The target is a carrier domain-containing protein from Verrucomicrobiaceae.

Target sequence: MSSNPNRDPETLRRTLLTLVNEELPRLHGRTPQDWPPVSSDTQLFETGRLDSLSILHLIGAIEDHTGQPVPDWLVSMKYFQSIETITQTFGHEPTHSNA

Starting nanobody, numbered sequentially along the chain: QVQLVESGGGLVQAGGSLRLSCAASGNIFDVYSVGWYRQTPGSQRELVATILLVKDSYAGNTNYVDSVKGRFTISGDNAKNTVYLQMSSLKPEDTAVYYCNLRAINIDEFKSYKYWGQGTQVTVSS

Predicted structure:
Amino acid sequence: MSSNPNRDPETLRRTLLTLVNEELPRLHGRTPQDWPPVSSDTQLFETGRLDSLSILHLIGAIEDHTGQPVPDWLVSMKYFQSIETITQTFGHEPTHSNA
Amino acid sequence: QVQLVESGGGLVQAGGSLRLSCAASGNIFDVYSVGWYRQTPGSQRELVATILLVKDSYAGNTNYVDSVKGRFTISGDNAKNTVYLQMSSLKPEDTAVYYCNLRAINIDEFKSYKYWGQGTQVTVSS
């Protein structure tokens, strides 16, 4: 974790946008017409698109970015509301080290 | 509810190979992921590889940390609820305790379930 330059919020945001708008529709047999692209601030649970598989994919992308397991207490509607919320929670090291 | 048992660790010379197994038992979820993590003393657990599993359907969607790409392969046997980590071209820096982890999501409650094995030591001598 400490001072990894590849661990910035914008990299995670773009990864999650690609995941939600391109990979998950393909995995669920959906087209962009069926599942229009979301933005970073779209409330993910109101889209009706999330299922257990989708959440595990999101966790996998987060863990690939951070290199660390996602704690169970962060896997909640509060911290997974939107791509922006996920990005702010996991996207970079705070200056005073790991909260 | 879910128990994970790792096996296959040990001492090996650099350049060698080992195959780790992670057997899951109990009330296994329909959709879950399994990951291998490793830890050296004084460090946080580091992701090594992950795989997604759907009961009676498939095992796939693998991910690897860059340091092991091309050397390690994660695979799953859904029928046995077992995940393997084939480690090849081992280096002394791969020395660590390797843990398997199973994660599942109850979407109705949006609740994460996470289980860890006890770990298995891998030691790579130069």

All structures and binding effects here are model predictions, and experiments might show something different.

What does the swap R103I do in the binder's CDR3? The mutant is expected to be a much weaker binder than the starting design. The arginine lies against the target's L56 and I59, forms salt bridges with E63 and D72, and hydrogen-bonds to the backbone of V70. Isoleucine can supply none of those polar links, and the model finds no reliable way to dock the mutant.

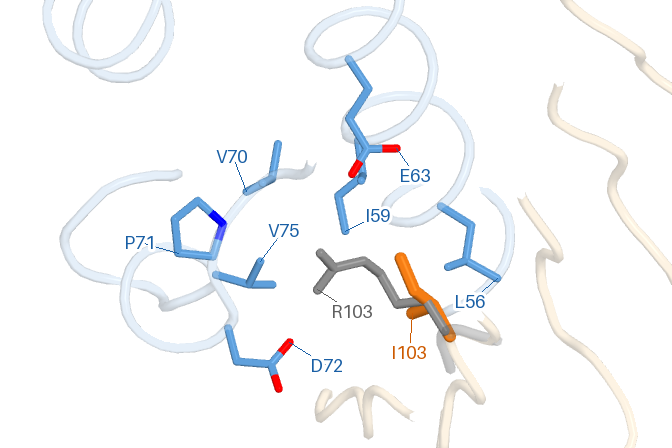
R103I is overlaid on the earlier design's pose near target E63, V70 and D72, with the old side chain gray, the new one orange and target residues blue. Only one of the repeated predictions is pictured each time, with dashes for its possible hydrogen bonds; some don't hold up in repeat predictions, and the text doesn't count them.

How does leucine fare at the same position, in R103L? This too is expected to be a far weaker binder, again with no trustworthy placement on the target. Two differently shaped hydrophobic side chains give the same result, which suggests that the site needs arginine's reach and positive charge between the target's acidic groups. R103 stays.

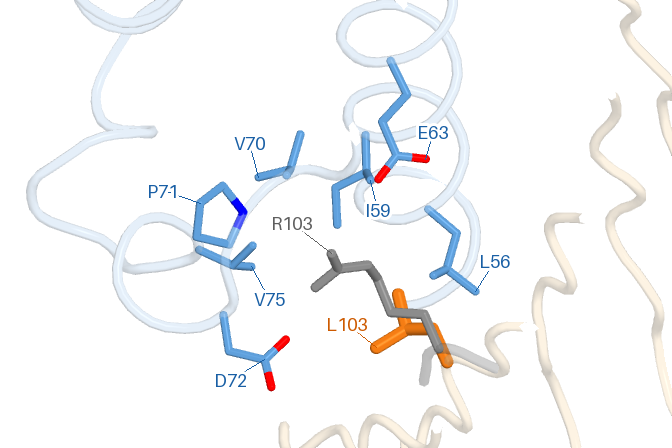
R103L is overlaid on the earlier design's pose beside target L56, I59, E63 and D72.

What about L52I, in CDR2? A stronger binder is expected, and this mutant becomes the current lead. Leucine and isoleucine both rest on the target's helical residues L56 and H57, so the contacts alone do not explain the gain. Branching closer to the backbone may suit this surface or steady the loop.

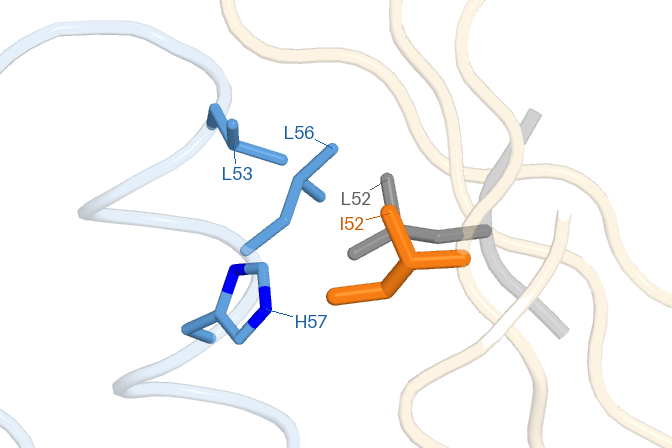
L52I is shown with target L53, L56 and H57.

What follows from Y58E, also in CDR2? It is expected to be a stronger binder than the current lead, and it is carried forward with I52. The tyrosine only grazes the target's L27, L53 and H57, and the glutamate makes no lasting contact. Elsewhere, new hydrogen bonds join the backbone of binder R45 to target Q68, and binder N63 to target D64. The benefit may therefore be indirect, through a small change in how the framework sits.

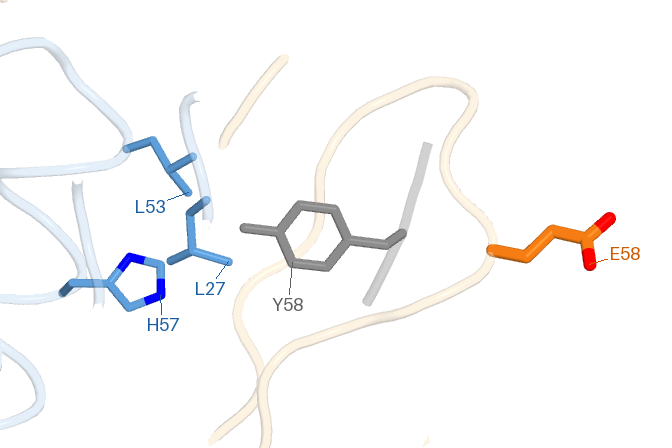
Y58E is shown with target L27, L53 and H57.

How does the binder respond to Y113R in CDR3? The mutant is expected to bind about as well as the current lead, which stays in place. Tyrosine and arginine alike merely brush the target's D72. A positive charge near an acid seems to offer little when no salt bridge forms.

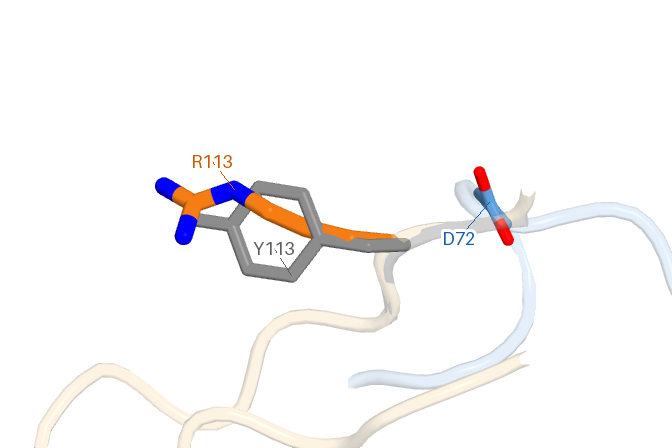
Y113R is shown with target D72.

What happens with I105H, earlier in the same loop? We expect a much weaker binder, so I105 remains. The isoleucine nestles against the target's S52, I55 and L56, while its backbone hydrogen-bonds to S52. Histidine keeps that bond but packs only against I55, and binder S112 loses its hold on target D72. A wider, polar ring probably fits this largely hydrophobic helix face poorly and disturbs the loop.

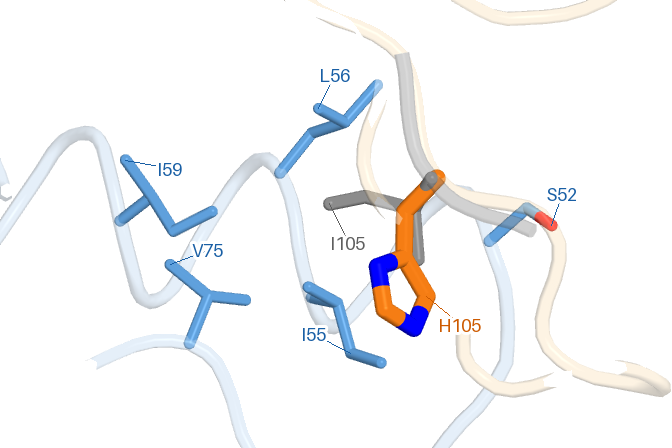
I105H is shown with target S52, I55 and L56.

What does an added hydroxyl do in the CDR3 swap F110Y? The mutant is expected to be a far weaker binder and is set aside. Phenylalanine fills a mostly hydrophobic pocket formed by the target's F45, I55, V75, S76, M77 and F80. Tyrosine keeps only F45 and M77, and the binder's framework loses contacts with target G67 and Q68. The pocket likely has neither room nor a polar partner for the hydroxyl.

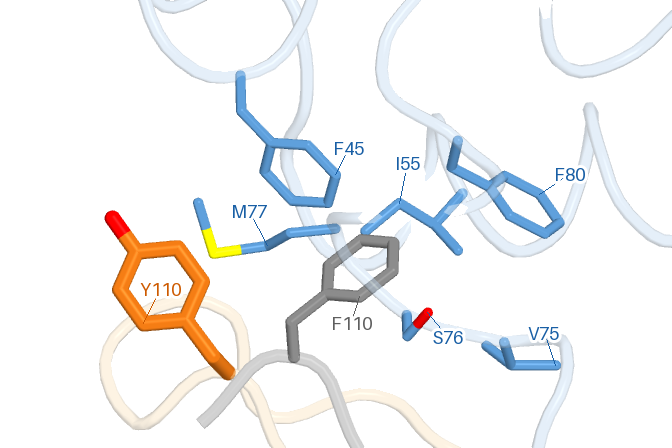
F110Y is shown with target F45, I55, V75, S76, M77 and F80.

Back in CDR2, what comes of V54F? A much weaker binder is expected, and the valine stays. It makes only glancing contact with the target's L53, yet with phenylalanine in its place the model cannot settle on a bound arrangement. The ring may crowd the target or reshape CDR2, though there are no dependable new contacts to confirm either.

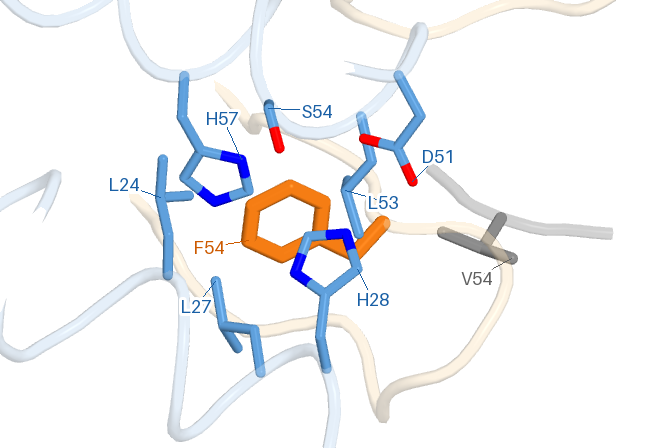
V54F is overlaid on the earlier design's pose near target L27, L53 and H57.

And S112E, in CDR3? This mutant is expected to be a far weaker binder than the current lead. The serine hydrogen-bonds to the target's D72 and sits against both D72 and V75. Glutamate still touches V75 but brings its negative charge close to D72, and binder R103 loses its salt bridge to that aspartate. Repulsion is the likely cause, and a new bridge from binder K114 to D72 does not make up for it. S112 is kept.

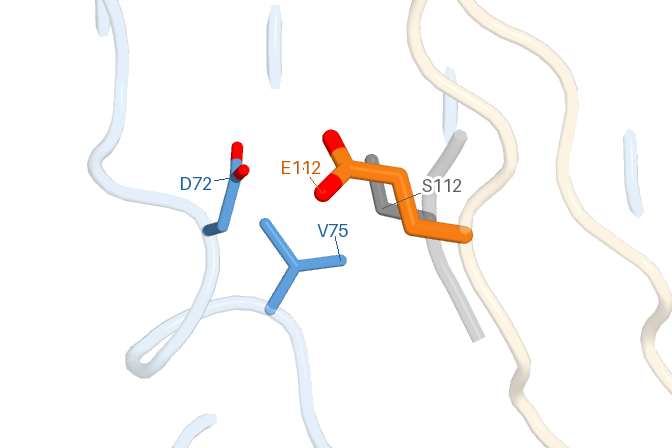
S112E is shown with target D72 and V75.

What if a side chain is removed altogether, as in F110G? The result is expected to be a much weaker binder, leaving the current lead unchanged. Glycine has no stable contact with the target pocket that phenylalanine fills, and binder S112 also lets go of target D72. Together with the tyrosine mutant, this suggests that the pocket needs to be filled, and by something nonpolar.

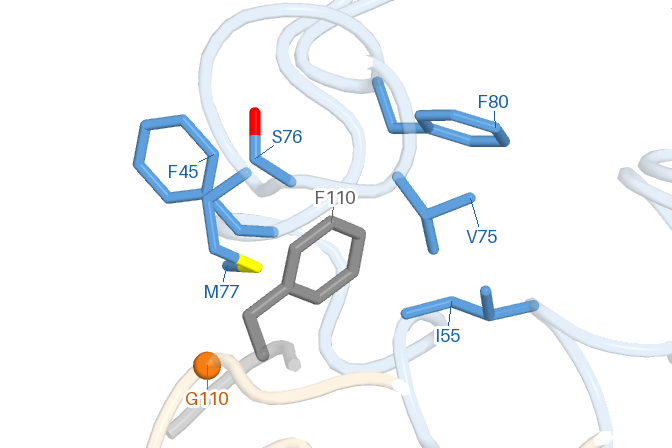
F110G is shown with target F45, I55, V75, S76, M77 and F80.

Where does I105V leave us? It is expected to be neither a stronger nor a weaker binder, so isoleucine stays. Valine keeps the backbone hydrogen bond to the target's S52 and the packing against I55, while binder I107 now reaches I55 too. It gives up the same packing on S52 and L56 that histidine does. Histidine's penalty therefore probably comes from its shape or polarity, more than from those missing contacts.

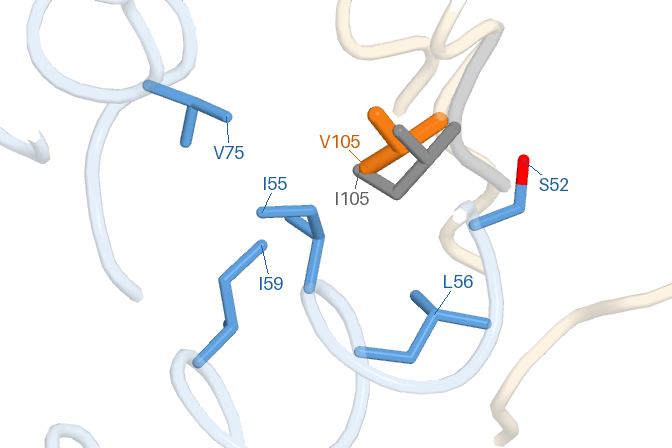
I105V is shown with target S52, I55 and L56.

What is the effect of K114S, near the end of CDR3? The mutant is expected to be a stronger binder and takes over as the current lead. Before the swap, the lysine hydrogen-bonds to the backbone of target V70, leans on D72 and bonds to D72 through its own backbone. Serine gives up V70, keeps the backbone bond and adds a side-chain hydrogen bond to D72. Binder Y37 also gains packing against target E63, while the bond from binder R45 to target Q68 goes. A short hydroxyl side chain may hold the aspartate more economically than a long, flexible lysine.

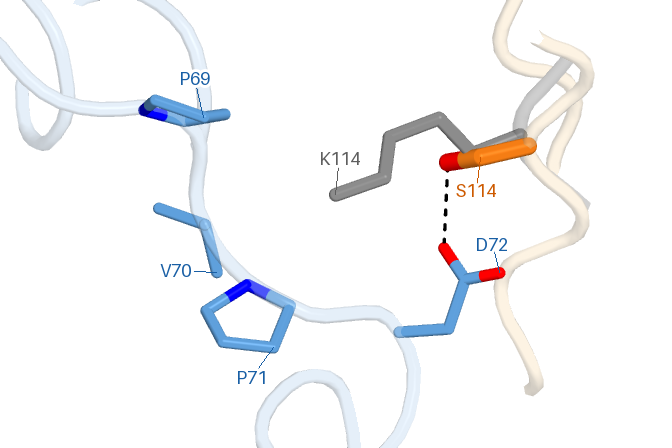
K114S is shown with target P69, V70, P71 and D72.

What does S33Y do in CDR1? Essentially no change in binding is expected, and the swap is not kept. The serine scarcely reaches the target's L56, whereas tyrosine lies across L56, G60 and E63 and hydrogen-bonds to E63. The contacts do not explain why this brings no gain; perhaps the cost of fitting the ring offsets them.

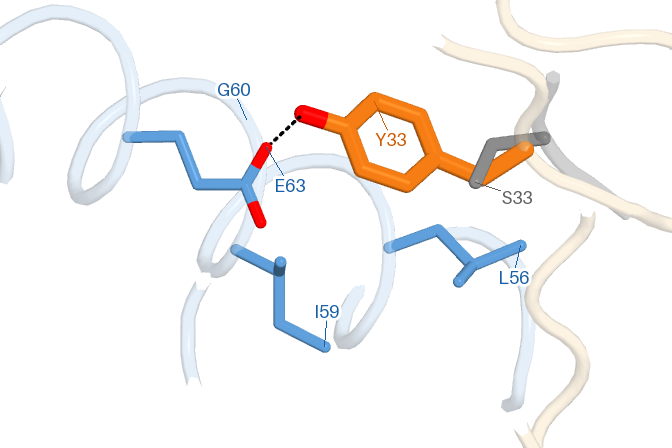
S33Y is shown with target L56, I59, G60 and E63.

How about K111I, in CDR3? The mutant is expected to be a comparable binder, and the current lead stands. Lysine only skims the target's V75, and isoleucine finds no consistent partner, so this side chain seems to contribute little to the interface. Binder Y37 loses its packing on target E63, and binder Q44 its hydrogen bond to target Q68, at no evident cost.

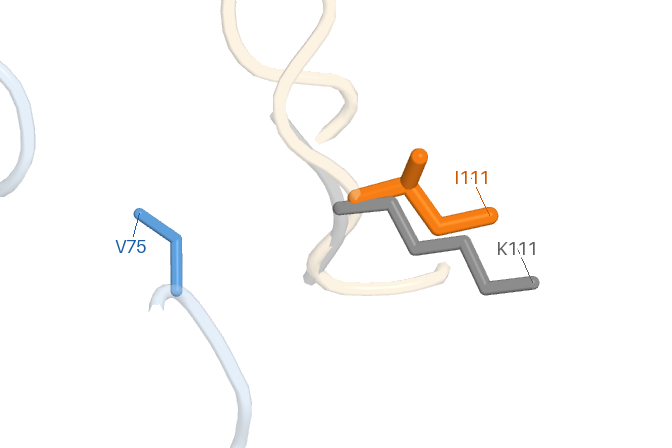
K111I is shown with target V75.

What happens next door with S112A? Binding is expected to stay about level, and serine is retained. Alanine loses the hydrogen bond to the target's D72 but still fits against D72 and V75. That bond thus appears dispensable, which supports the reading that glutamate's trouble here is its charge or size.

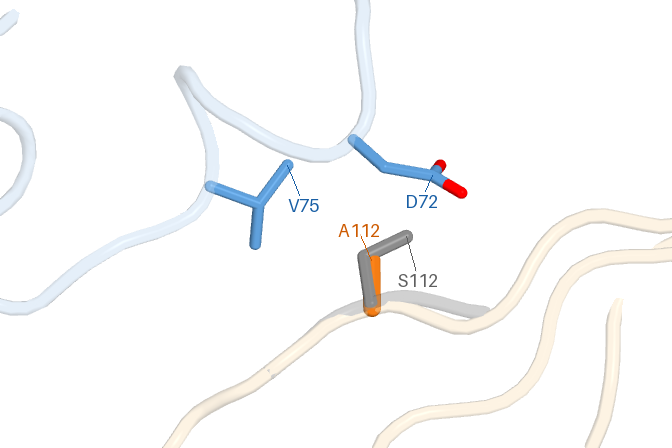
S112A is shown with target D72 and V75.

What does F110L give? We expect a binder of much the same strength, so phenylalanine stays. Leucine touches the same target residues: F45, I55, V75, S76, M77 and F80. Set beside tyrosine and glycine, it suggests that the pocket calls for nonpolar bulk that fits, with no special need for an aromatic ring.

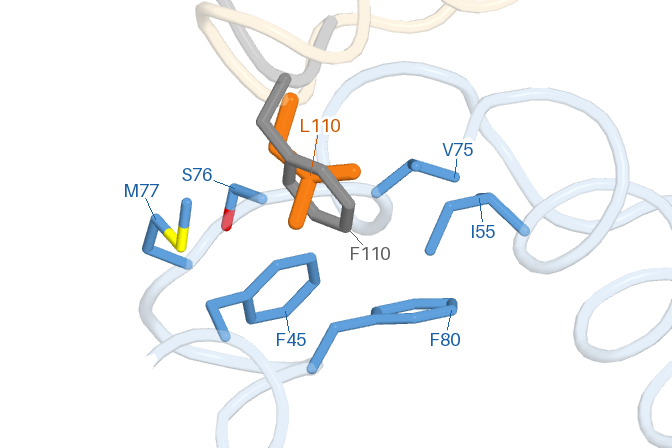
F110L is shown with target F45, I55, V75, S76, M77 and F80.

The best design overall carries L52I, Y58E and K114S. It is expected to be a much stronger binder than the starting nanobody, and its interface is modelled with confidence.

Final sequence: QVQLVESGGGLVQAGGSLRLSCAASGNIFDVYSVGWYRQTPGSQRELVATIILVKDSEAGNTNYVDSVKGRFTISGDNAKNTVYLQMSSLKPEDTAVYYCNLRAINIDEFKSYSYWGQGTQVTVSS

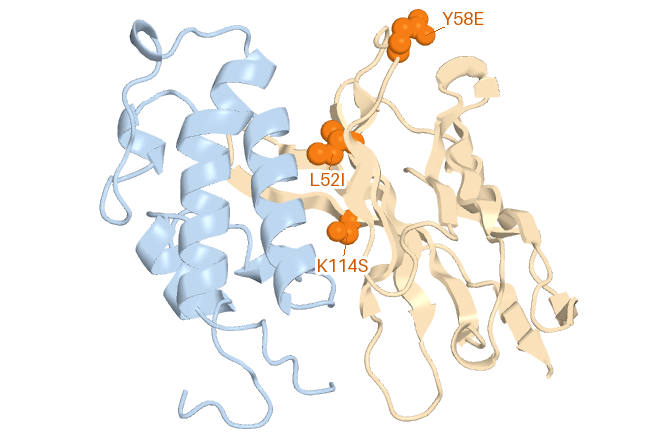
The final complex is shown with the target pale blue, the binder pale orange and the side chains that differ from the start as orange spheres.

So what does this target want from a binder? The predictions favor a CDR3 that serves both its acidic and its hydrophobic patches. That means arginine at binder position 103, bridging target E63 and D72; phenylalanine or leucine at 110, filling the pocket around target F45, I55 and M77; and isoleucine or valine at 105, against target I55. Beside target D72 they favor small, uncharged residues, with serine or alanine at binder position 112 and serine at 114.

In the binder's CDR2, the predictions prefer isoleucine at 52, against target L56 and H57, and glutamate over tyrosine at 58, apparently for indirect reasons. Framework residues Y37, Q44, R45, L47, N63 and W116 complete the modelled interface along target E63, D64 and G67 to P69, though none is tested by a swap.

The predictions argue against trading the binder's R103 for an aliphatic residue, emptying the pocket at 110 or putting tyrosine into it, and placing histidine at 105, glutamate at 112 or phenylalanine at 54.